Scientist: The target is a four helix bundle protein from unclassified Gemmatimonadota: MVLRASAGSLLVHDIASSIATDVIGQVRTFGSSERFTLGDQLIRAAVSVPANIAEGCGRGTITDFRRFLLYARGSAQEVLSLLQVARRSRLGRREAIVALENRTALVLKMIVRLYDHPPPDR

The starting nanobody, numbered sequentially rather than by an antibody scheme, is: QWQLVESGGGLVQAGGSLRLSCTASGFTFSRYSMGWYRQTAGNEREWVAFILPSGSTFYADSVKGRFTISRDNAKNTVYLQMNSLKPEDTAVYYCAALDTQRPQDPHWGQGTPVTVSS

This is the structural model for those sequences.
């Protein structure tokens, strides 16, 4: 995996990947109908966050880096929304879902910070 | 204009192996997360595995340790190596490309049937 040389980019990518892994674990506990509907949507959104961060980090310009950070933010916002639906529907373990919401909110803040203060173009 | 074409499905005995391939065209393959889903008659499509542009992989618990997803960006191809196959792996396997902007709307291939006999 090729990332722009920045501690911040590597950290947010690692946290987003961890969220995706833990989302998969929680979706396993959903009932079958929710697993294939809400669960599938949640997994797809969750894996797309680190995918977009990694794609941005592989780009050669700040403009392209920022564009993929916006895509990552969109995916992370979707993850947060679907986690709230899961919590309100009593899917997964409540404590784990709330922790995932909090970690996703942190990723959103980190994405905004990287957007505002991107690493240098090298 | 997007095309995903699966191949490699077939009939295999339990315990055997198959390698599925999916060749992509009409988009910049290296920028997309690729995945495999499977579907048995009368059921919803079930997620099996994803591989991100970075090479990171994710697997459903039911296949972890037995299936390996990989990609060859030079050939615009994603693979699913399926080892230690069980009769419950019998399904039509679908390749999927996740639009990183709209992951809720994957692009699907036509499917390739896999039958695992006991």
């Amino acid at each position: 995996m090729v990332l722009r040389a920045s501690a911040g980019s590597l950290l947010v990518h690692d946290i987003a990947s961890s969220i995706a892994t833990d989302v998969i674990g929680q979706v396993r506990t959903f009932g079958s109908s929710e697993r294939f509907t809400l669960g599938d949507q949640l997994i797809r959104a969750a894996v797309s966050v680190p995918a977009n961060i990694a794609e941005g980090c592989g780009r050669g310009t700040i403009t392209d880096f920022r564009r993929f950070l916006l895509y990552a933010r969109g995916s992370a916002q979707e993850v947060l929304s679907l986690l709230q639906v899961a919590r309100r529907s009593r899917l997964g373990r409540r404590e784990a879902i709330v922790a995932l919401e909090n970690r996703t909110a942190l990723v959103l803040k980190m994405i905004v910070r990287l957007y505002d203060h991107p690493p240098p173009d090298r | 204009q997007w095309q995903l074409v699966e191949s490699g499905g077939g009939l295999v005995q339990a315990g055997g192996s198959l390698r599925l391939s999916c060749t992509a065209s009409g988009f910049t393959f290296s920028r997309y997360s690729m995945g495999w889903y499977r579907q048995t008659a009368g059921n919803e499509r079930e997620w099996v595995a994803f591989i991100l542009p970075s090479g990171s992989t994710f697997y459903a618990d039911s296949v972890k340790g037995r299936f390996t997803i990989s990609r060859d960006n030079a050939k615009n191809t994603v693979y699913l190596q399926m080892n230690s196959l069980k009769p419950e792996d019998t399904a039509v396997y679908y390749c999927a490309a996740l639009d990183t902007q709209r992951p809720q709307d994957p692009h699907w291939g036509q499917g390739t049937p896999v039958t695992v006999s006991s």

Colleague: All the structures and binding effects we discuss are computed, and none is measured.

Scientist: Is the Thr100→Pro variant, in CDR3, predicted to be the better binder?

Colleague: Yes, predicted far better, and it becomes the parent, the design we build on and compare against. Threonine hydrogen-bonds to target Asn52. Proline gives up the side-chain bond, keeps the backbone one, and settles against target Ser48 and Ala51. Its ring probably suits these small helical residues, and may also stiffen the loop.

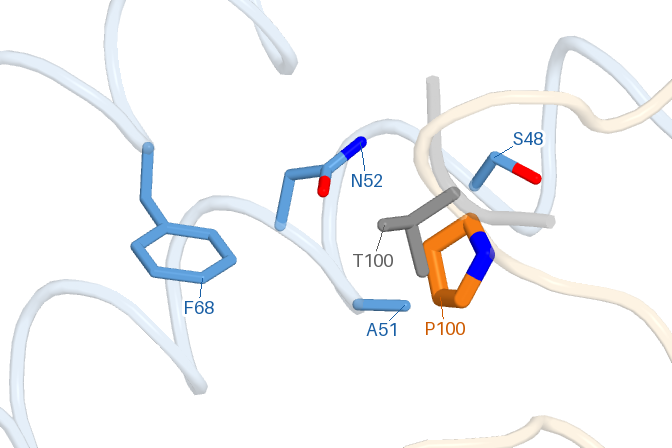
Thr100→Pro, with the old side chain in gray, the new one in orange, and target Ser48, Ala51, Asn52 and Phe68 in blue. Each close-up shows one of several predicted models, with close polar atoms joined by dashes; some don't hold up in repeat predictions, and the text doesn't count them.

Scientist: How would Pro103→Gln, further along CDR3, change engagement with the target?

Colleague: It greatly weakens predicted engagement, so proline stays. Pro103 lies against target Arg44, Ala45 and Ser48, whereas glutamine finds no lasting contact. Target Ala51 also loses binder Pro100 and meets binder Pro53 instead. I infer that the fit shifts, with too little gained to replace the ring's contacts.

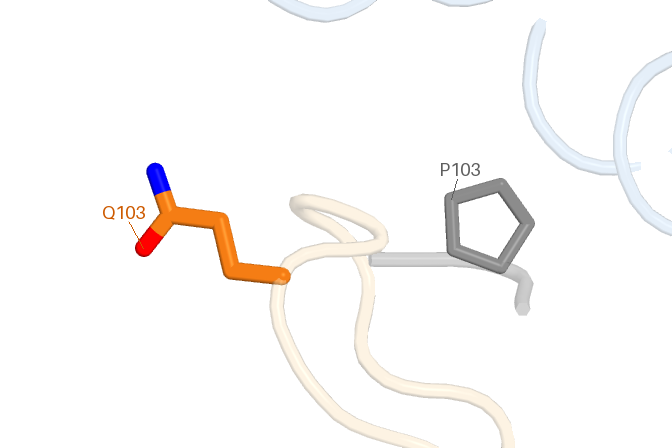
Pro103→Gln, with the old binder laid onto the new pose and no target residue close enough to draw.

Scientist: If Arg31→Lys went into CDR1, would the complex be more or less stable?

Colleague: Much less stable, by prediction. In this parent, Arg31 sits near the similarly charged target Arg59. Lysine keeps that charge, but the variant cannot be placed reliably on the target, so contacts don't explain the drop.

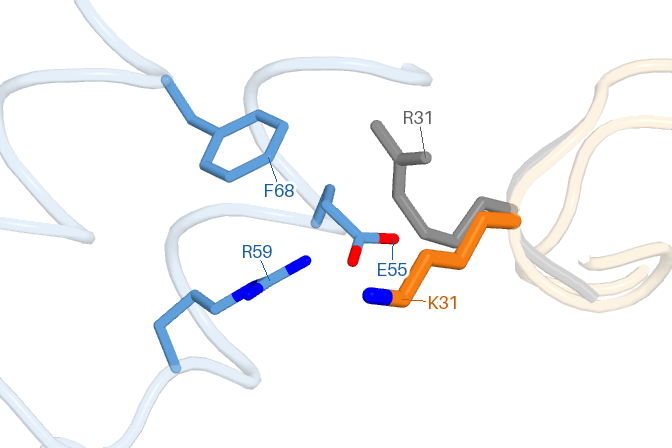
Arg31→Lys laid onto the parent's pose, with target Glu55, Arg59 and Phe68.

Scientist: Does binding survive Pro106→Ser in CDR3 intact?

Colleague: No, predicted binding weakens sharply. Proline rests against target Arg44, which serine only grazes. A small polar residue may support this end of the loop less well than a nonpolar, more constrained one.

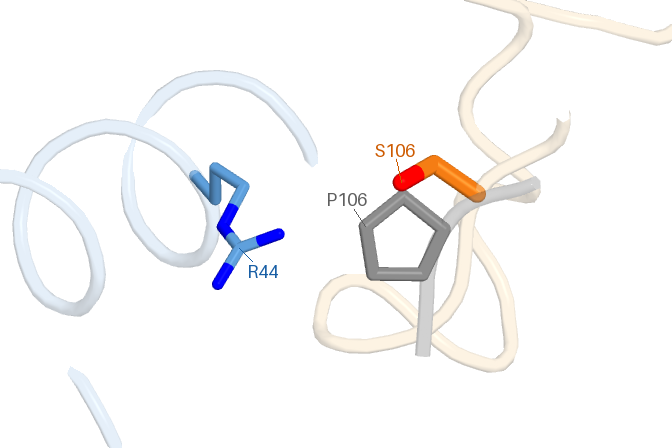
Pro106→Ser beside target Arg44.

Scientist: Assuming the Arg31→Phe variant were built, would it beat the parent?

Colleague: Probably not; it is predicted to fall far short. An aromatic ring removes the positive charge near target Arg59, but the variant's binding position is too uncertain to show what goes amiss. Arg31 stays.

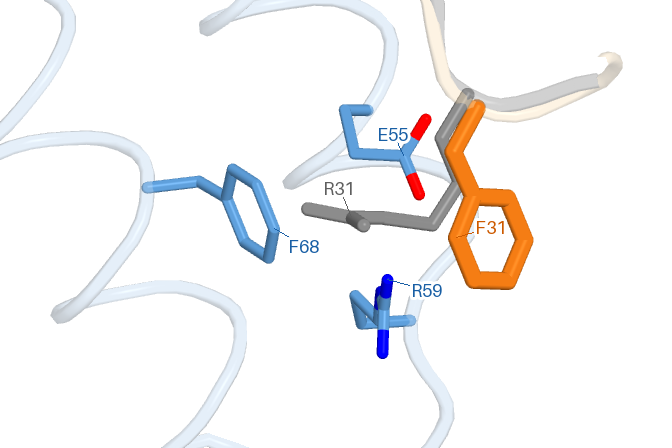
Arg31→Phe laid onto the parent's pose, with target Glu55, Arg59 and Phe68.

Scientist: Is Gln101→Arg, in CDR3, predicted to give the better binder?

Colleague: Yes, predicted better, and it joins Pro100 in the parent. Both side chains lie against target Tyr71, so the gain comes with no new partner. A long, positively charged side chain can interact favorably with an aromatic ring, which is a plausible reason.

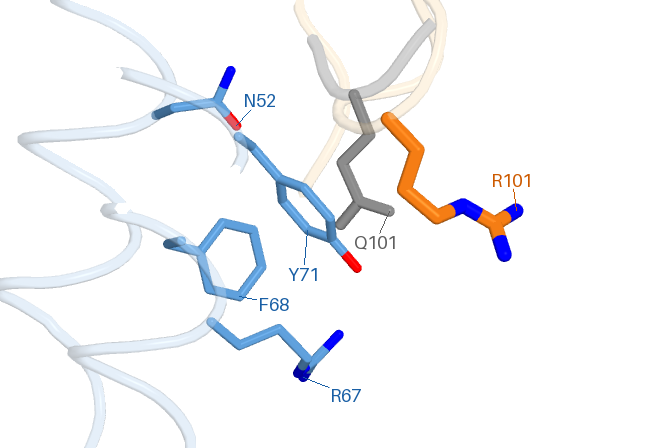
Gln101→Arg with target Asn52, Arg67, Phe68 and Tyr71.

Scientist: Then what would Arg101→Met do to engagement?

Colleague: It weakens modelled engagement greatly, so arginine remains. Methionine still reaches target Tyr71, but carries no charge. That suggests covering the ring is not enough, and that a polar, preferably positive, tip matters here.

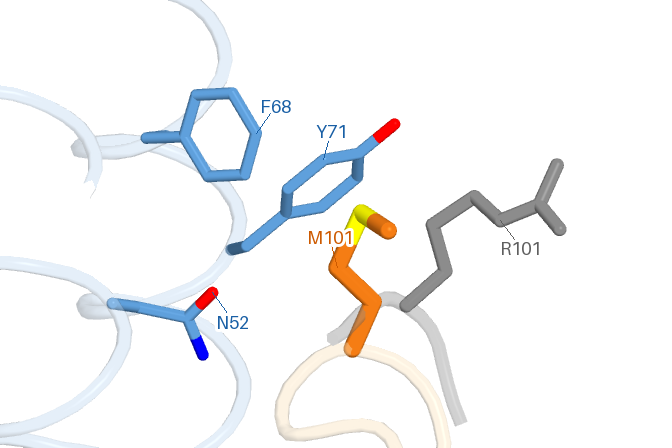
Arg101→Met with target Asn52, Phe68 and Tyr71.

Scientist: With Ser33→Ile in CDR1, is the complex more or less stable?

Colleague: More stable in the prediction, and the mutation is carried forward. Serine hardly reaches target Ala51, while isoleucine fits against both Val47 and Ala51. Binder Leu52 loses its contact with target Pro50, but covering this nonpolar patch with a branched hydrocarbon apparently outweighs that.

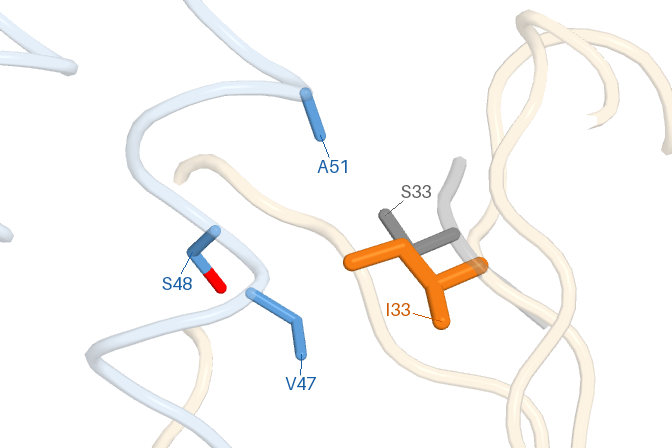
Ser33→Ile with target Val47, Ser48 and Ala51.

Scientist: Does binding hold up under Phe50→Trp in CDR2?

Colleague: Yes, it is predicted to stay about level, and the parent keeps phenylalanine. Phe50 touches target Ile43, Arg44 and Val47; tryptophan retains Arg44 and Val47 but loses Ile43. Either aromatic seems acceptable, with no reward for the larger one.

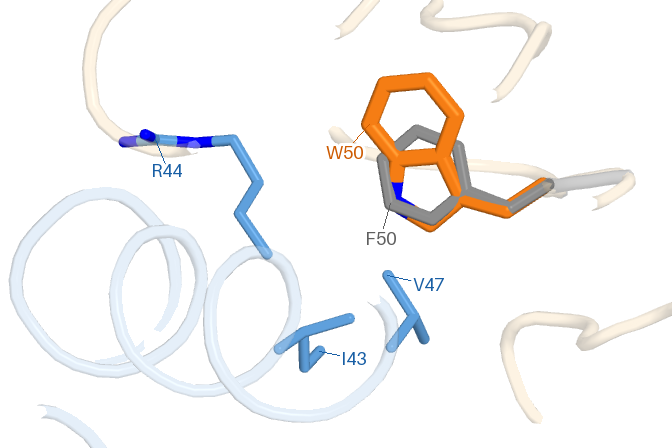
Phe50→Trp with target Ile43, Arg44 and Val47.

Scientist: Would a Gly55→Phe variant, also in CDR2, beat the parent?

Colleague: Probably not; they are predicted to be even, so glycine stays. Neither residue makes a persistent contact with the target. Binder Tyr37 gains a hydrogen bond to target Arg44 elsewhere, without evident benefit.

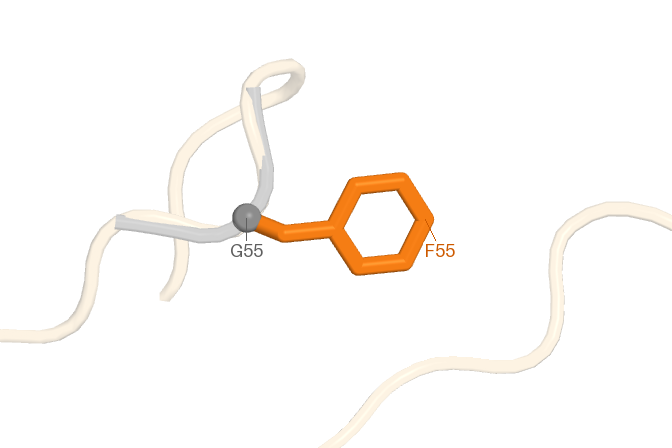
Gly55→Phe, with no target residue close enough to draw.

Scientist: Is the Pro106→Ile variant predicted to bind better?

Colleague: No, predicted comparable, and it isn't kept. Isoleucine only brushes target Arg44, just as serine does, so loosening proline's contact there cannot alone explain the serine round. Nonpolar bulk or restricted flexibility may be what counts, though the two mutations have different parents.

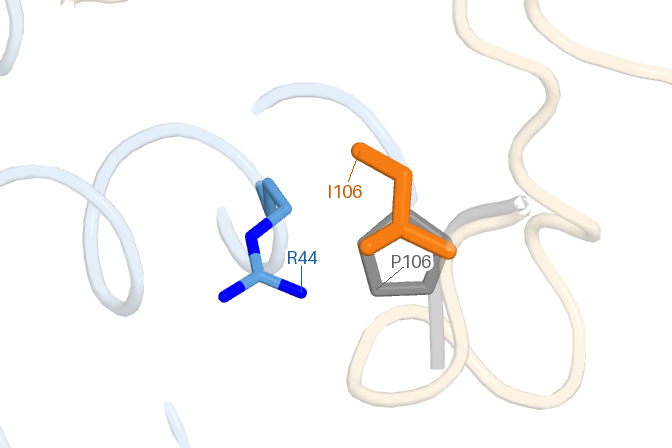
Pro106→Ile beside target Arg44.

Scientist: How would Phe58→Tyr in CDR2 affect engagement?

Colleague: It leaves predicted engagement about unchanged, and Phe58 stays. Both rings cover target Ala20, Ile24 and Val47. The ring presumably does the work on this hydrophobic surface, and the added hydroxyl finds no hydrogen-bond partner on the target.

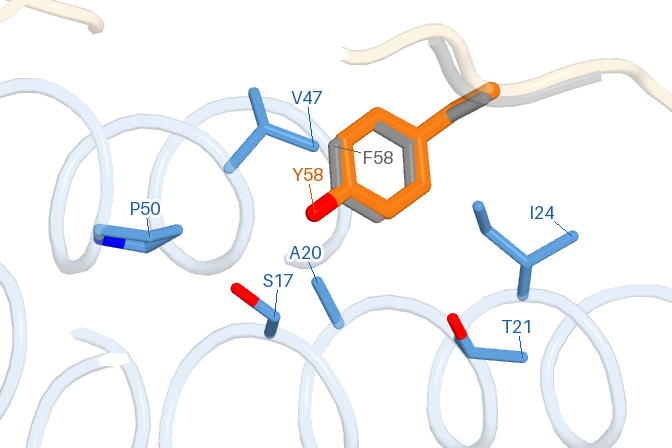
Phe58→Tyr with target residues including Ala20, Ile24 and Val47.

Scientist: If Arg101→Lys went in, would the complex gain or lose stability?

Colleague: It is computed to be about equally stable, so the parent stands. Arginine here lies against target Phe68 and Tyr71, and lysine does likewise. Taken with glutamine and methionine, this points to positive charge beside the aromatics rather than arginine's particular shape.

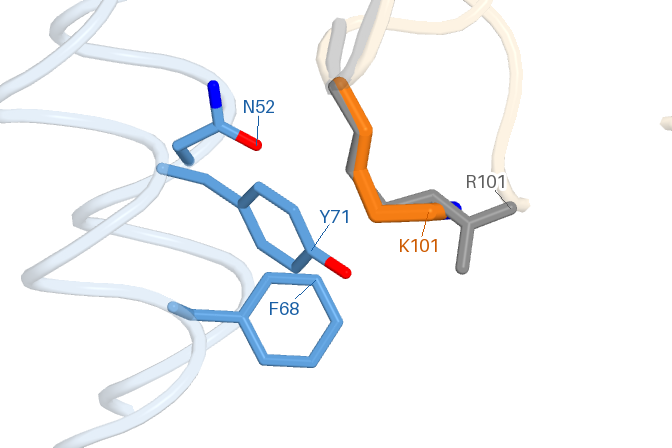
Arg101→Lys with target Asn52, Phe68 and Tyr71.

Scientist: Does binding come through Ile33→Asn intact?

Colleague: No, it is predicted to weaken. Asparagine trades isoleucine's contacts with target Val47 and Ala51 for a hydrogen bond to target Ser48. The side chains are similar in size, so the bond probably fails to repay the lost hydrophobic contact and the cost of taking an amide out of water.

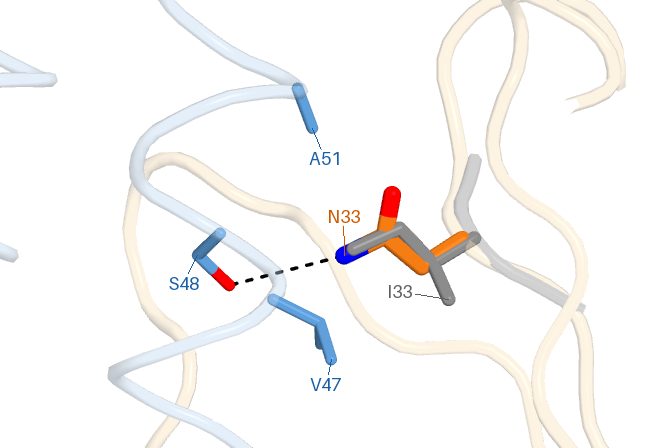
Ile33→Asn with target Val47, Ser48 and Ala51.

Scientist: If built, would Leu98→Phe in CDR3 outdo the parent?

Colleague: Probably not; the prediction has them level, and leucine remains. Both lean on target Arg44. Arginine's long side chain offers a surface for nonpolar contact, and leucine seems large enough to use it.

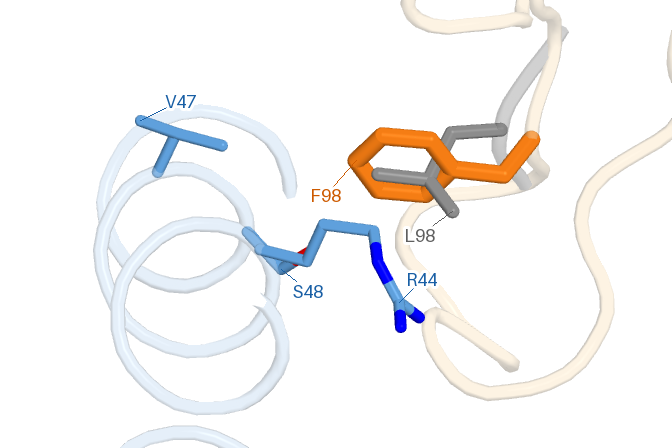
Leu98→Phe with target Arg44, Val47 and Ser48.

Scientist: Is Arg31→Ser predicted to make a better binder?

Colleague: No, predicted comparable, so Arg31 is retained. In the current parent it forms a salt bridge with target Glu55 while sitting near target Arg59; serine just skims Glu55. Losing an attraction and a repulsion together may cancel out. Arginine is thus dispensable here, and the lysine and phenylalanine results on an earlier parent remain unexplained.

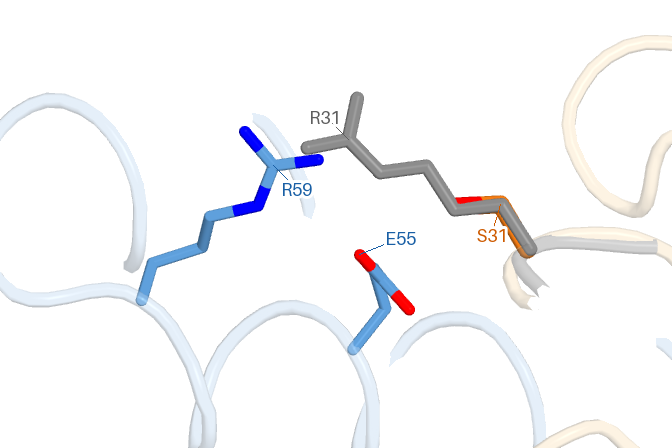
Arg31→Ser with target Glu55 and Arg59.

Scientist: How does Pro103→Ser change engagement?

Colleague: Modelled engagement is about the same, and proline stays. Serine loses proline's contacts with target Arg44 and Ser48, including a backbone hydrogen bond to Arg44. In return it hydrogen-bonds to target Glu78, and binder Asp105 gains a salt bridge to Arg44. These may supply the compensation that glutamine lacks, although the parents differ.

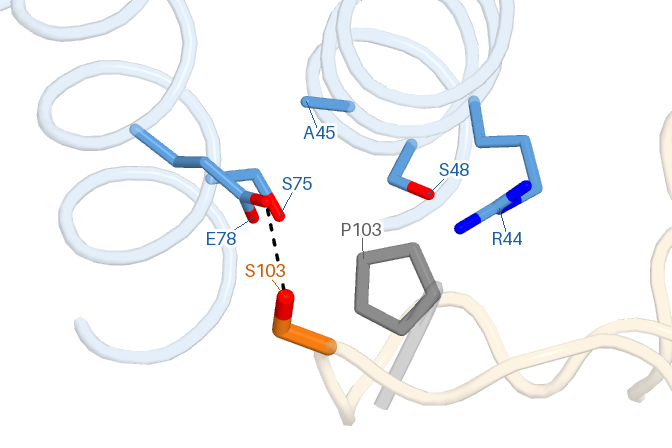
Pro103→Ser with target Arg44, Ala45, Ser48, Ser75 and Glu78.

Scientist: Would Asp105→Ile in CDR3 make the complex more or less stable?

Colleague: About equally stable, by prediction, so it isn't adopted. Neither the parent's aspartate nor isoleucine holds a contact with the target. Binder Gln104 picks up a hydrogen bond to target Glu78, with no clear advantage.

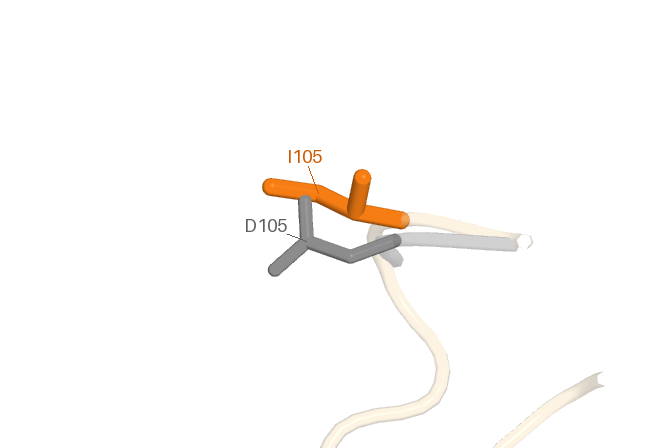
Asp105→Ile, with no target residue close enough to draw.

Scientist: Which design comes out best overall?

Colleague: The one combining Ser33→Ile, Thr100→Pro and Gln101→Arg. It is predicted to bind far better than the start, and its interface is modelled with confidence. Its sequence is: QWQLVESGGGLVQAGGSLRLSCTASGFTFSRYIMGWYRQTAGNEREWVAFILPSGSTFYADSVKGRFTISRDNAKNTVYLQMNSLKPEDTAVYYCAALDPRRPQDPHWGQGTPVTVSS

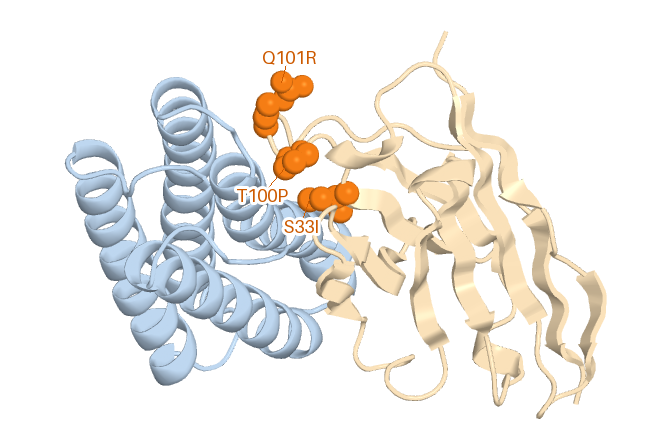
The whole final complex, with the target pale blue, the binder pale orange, and binder Ile33, Pro100 and Arg101 as orange spheres.

Scientist: So what does this target want from a binder?

Colleague: The predictions favor nonpolar side chains fitted to its helical face: isoleucine at binder position 33 over target Val47 and Ala51, and proline at 100 against target Ser48 and Ala51, with the backbone bond to Asn52 preserved. At 101 they favor a long positive side chain, arginine or lysine, beside target Phe68 and Tyr71.

Binder aromatics at 50 and 58 cover the patch around target Ile24, Ile43 and Val47, and phenylalanine suffices at both. Binder Leu98, Pro103 and Pro106 surround target Arg44. The framework takes part too, with Trp47 on target Ile24 and Ile43 and Tyr37 bonded to target Asp40, though no round tests those.

The predictions argue against asparagine at binder position 33, methionine at 101, glutamine at 103 and serine at 106, and, without a structural explanation, lysine or phenylalanine at 31. They give no reward for enlarging residues 50, 58 or 98, or for adding hydrophobic bulk at 55 or 105, where it finds no steady hold on the target.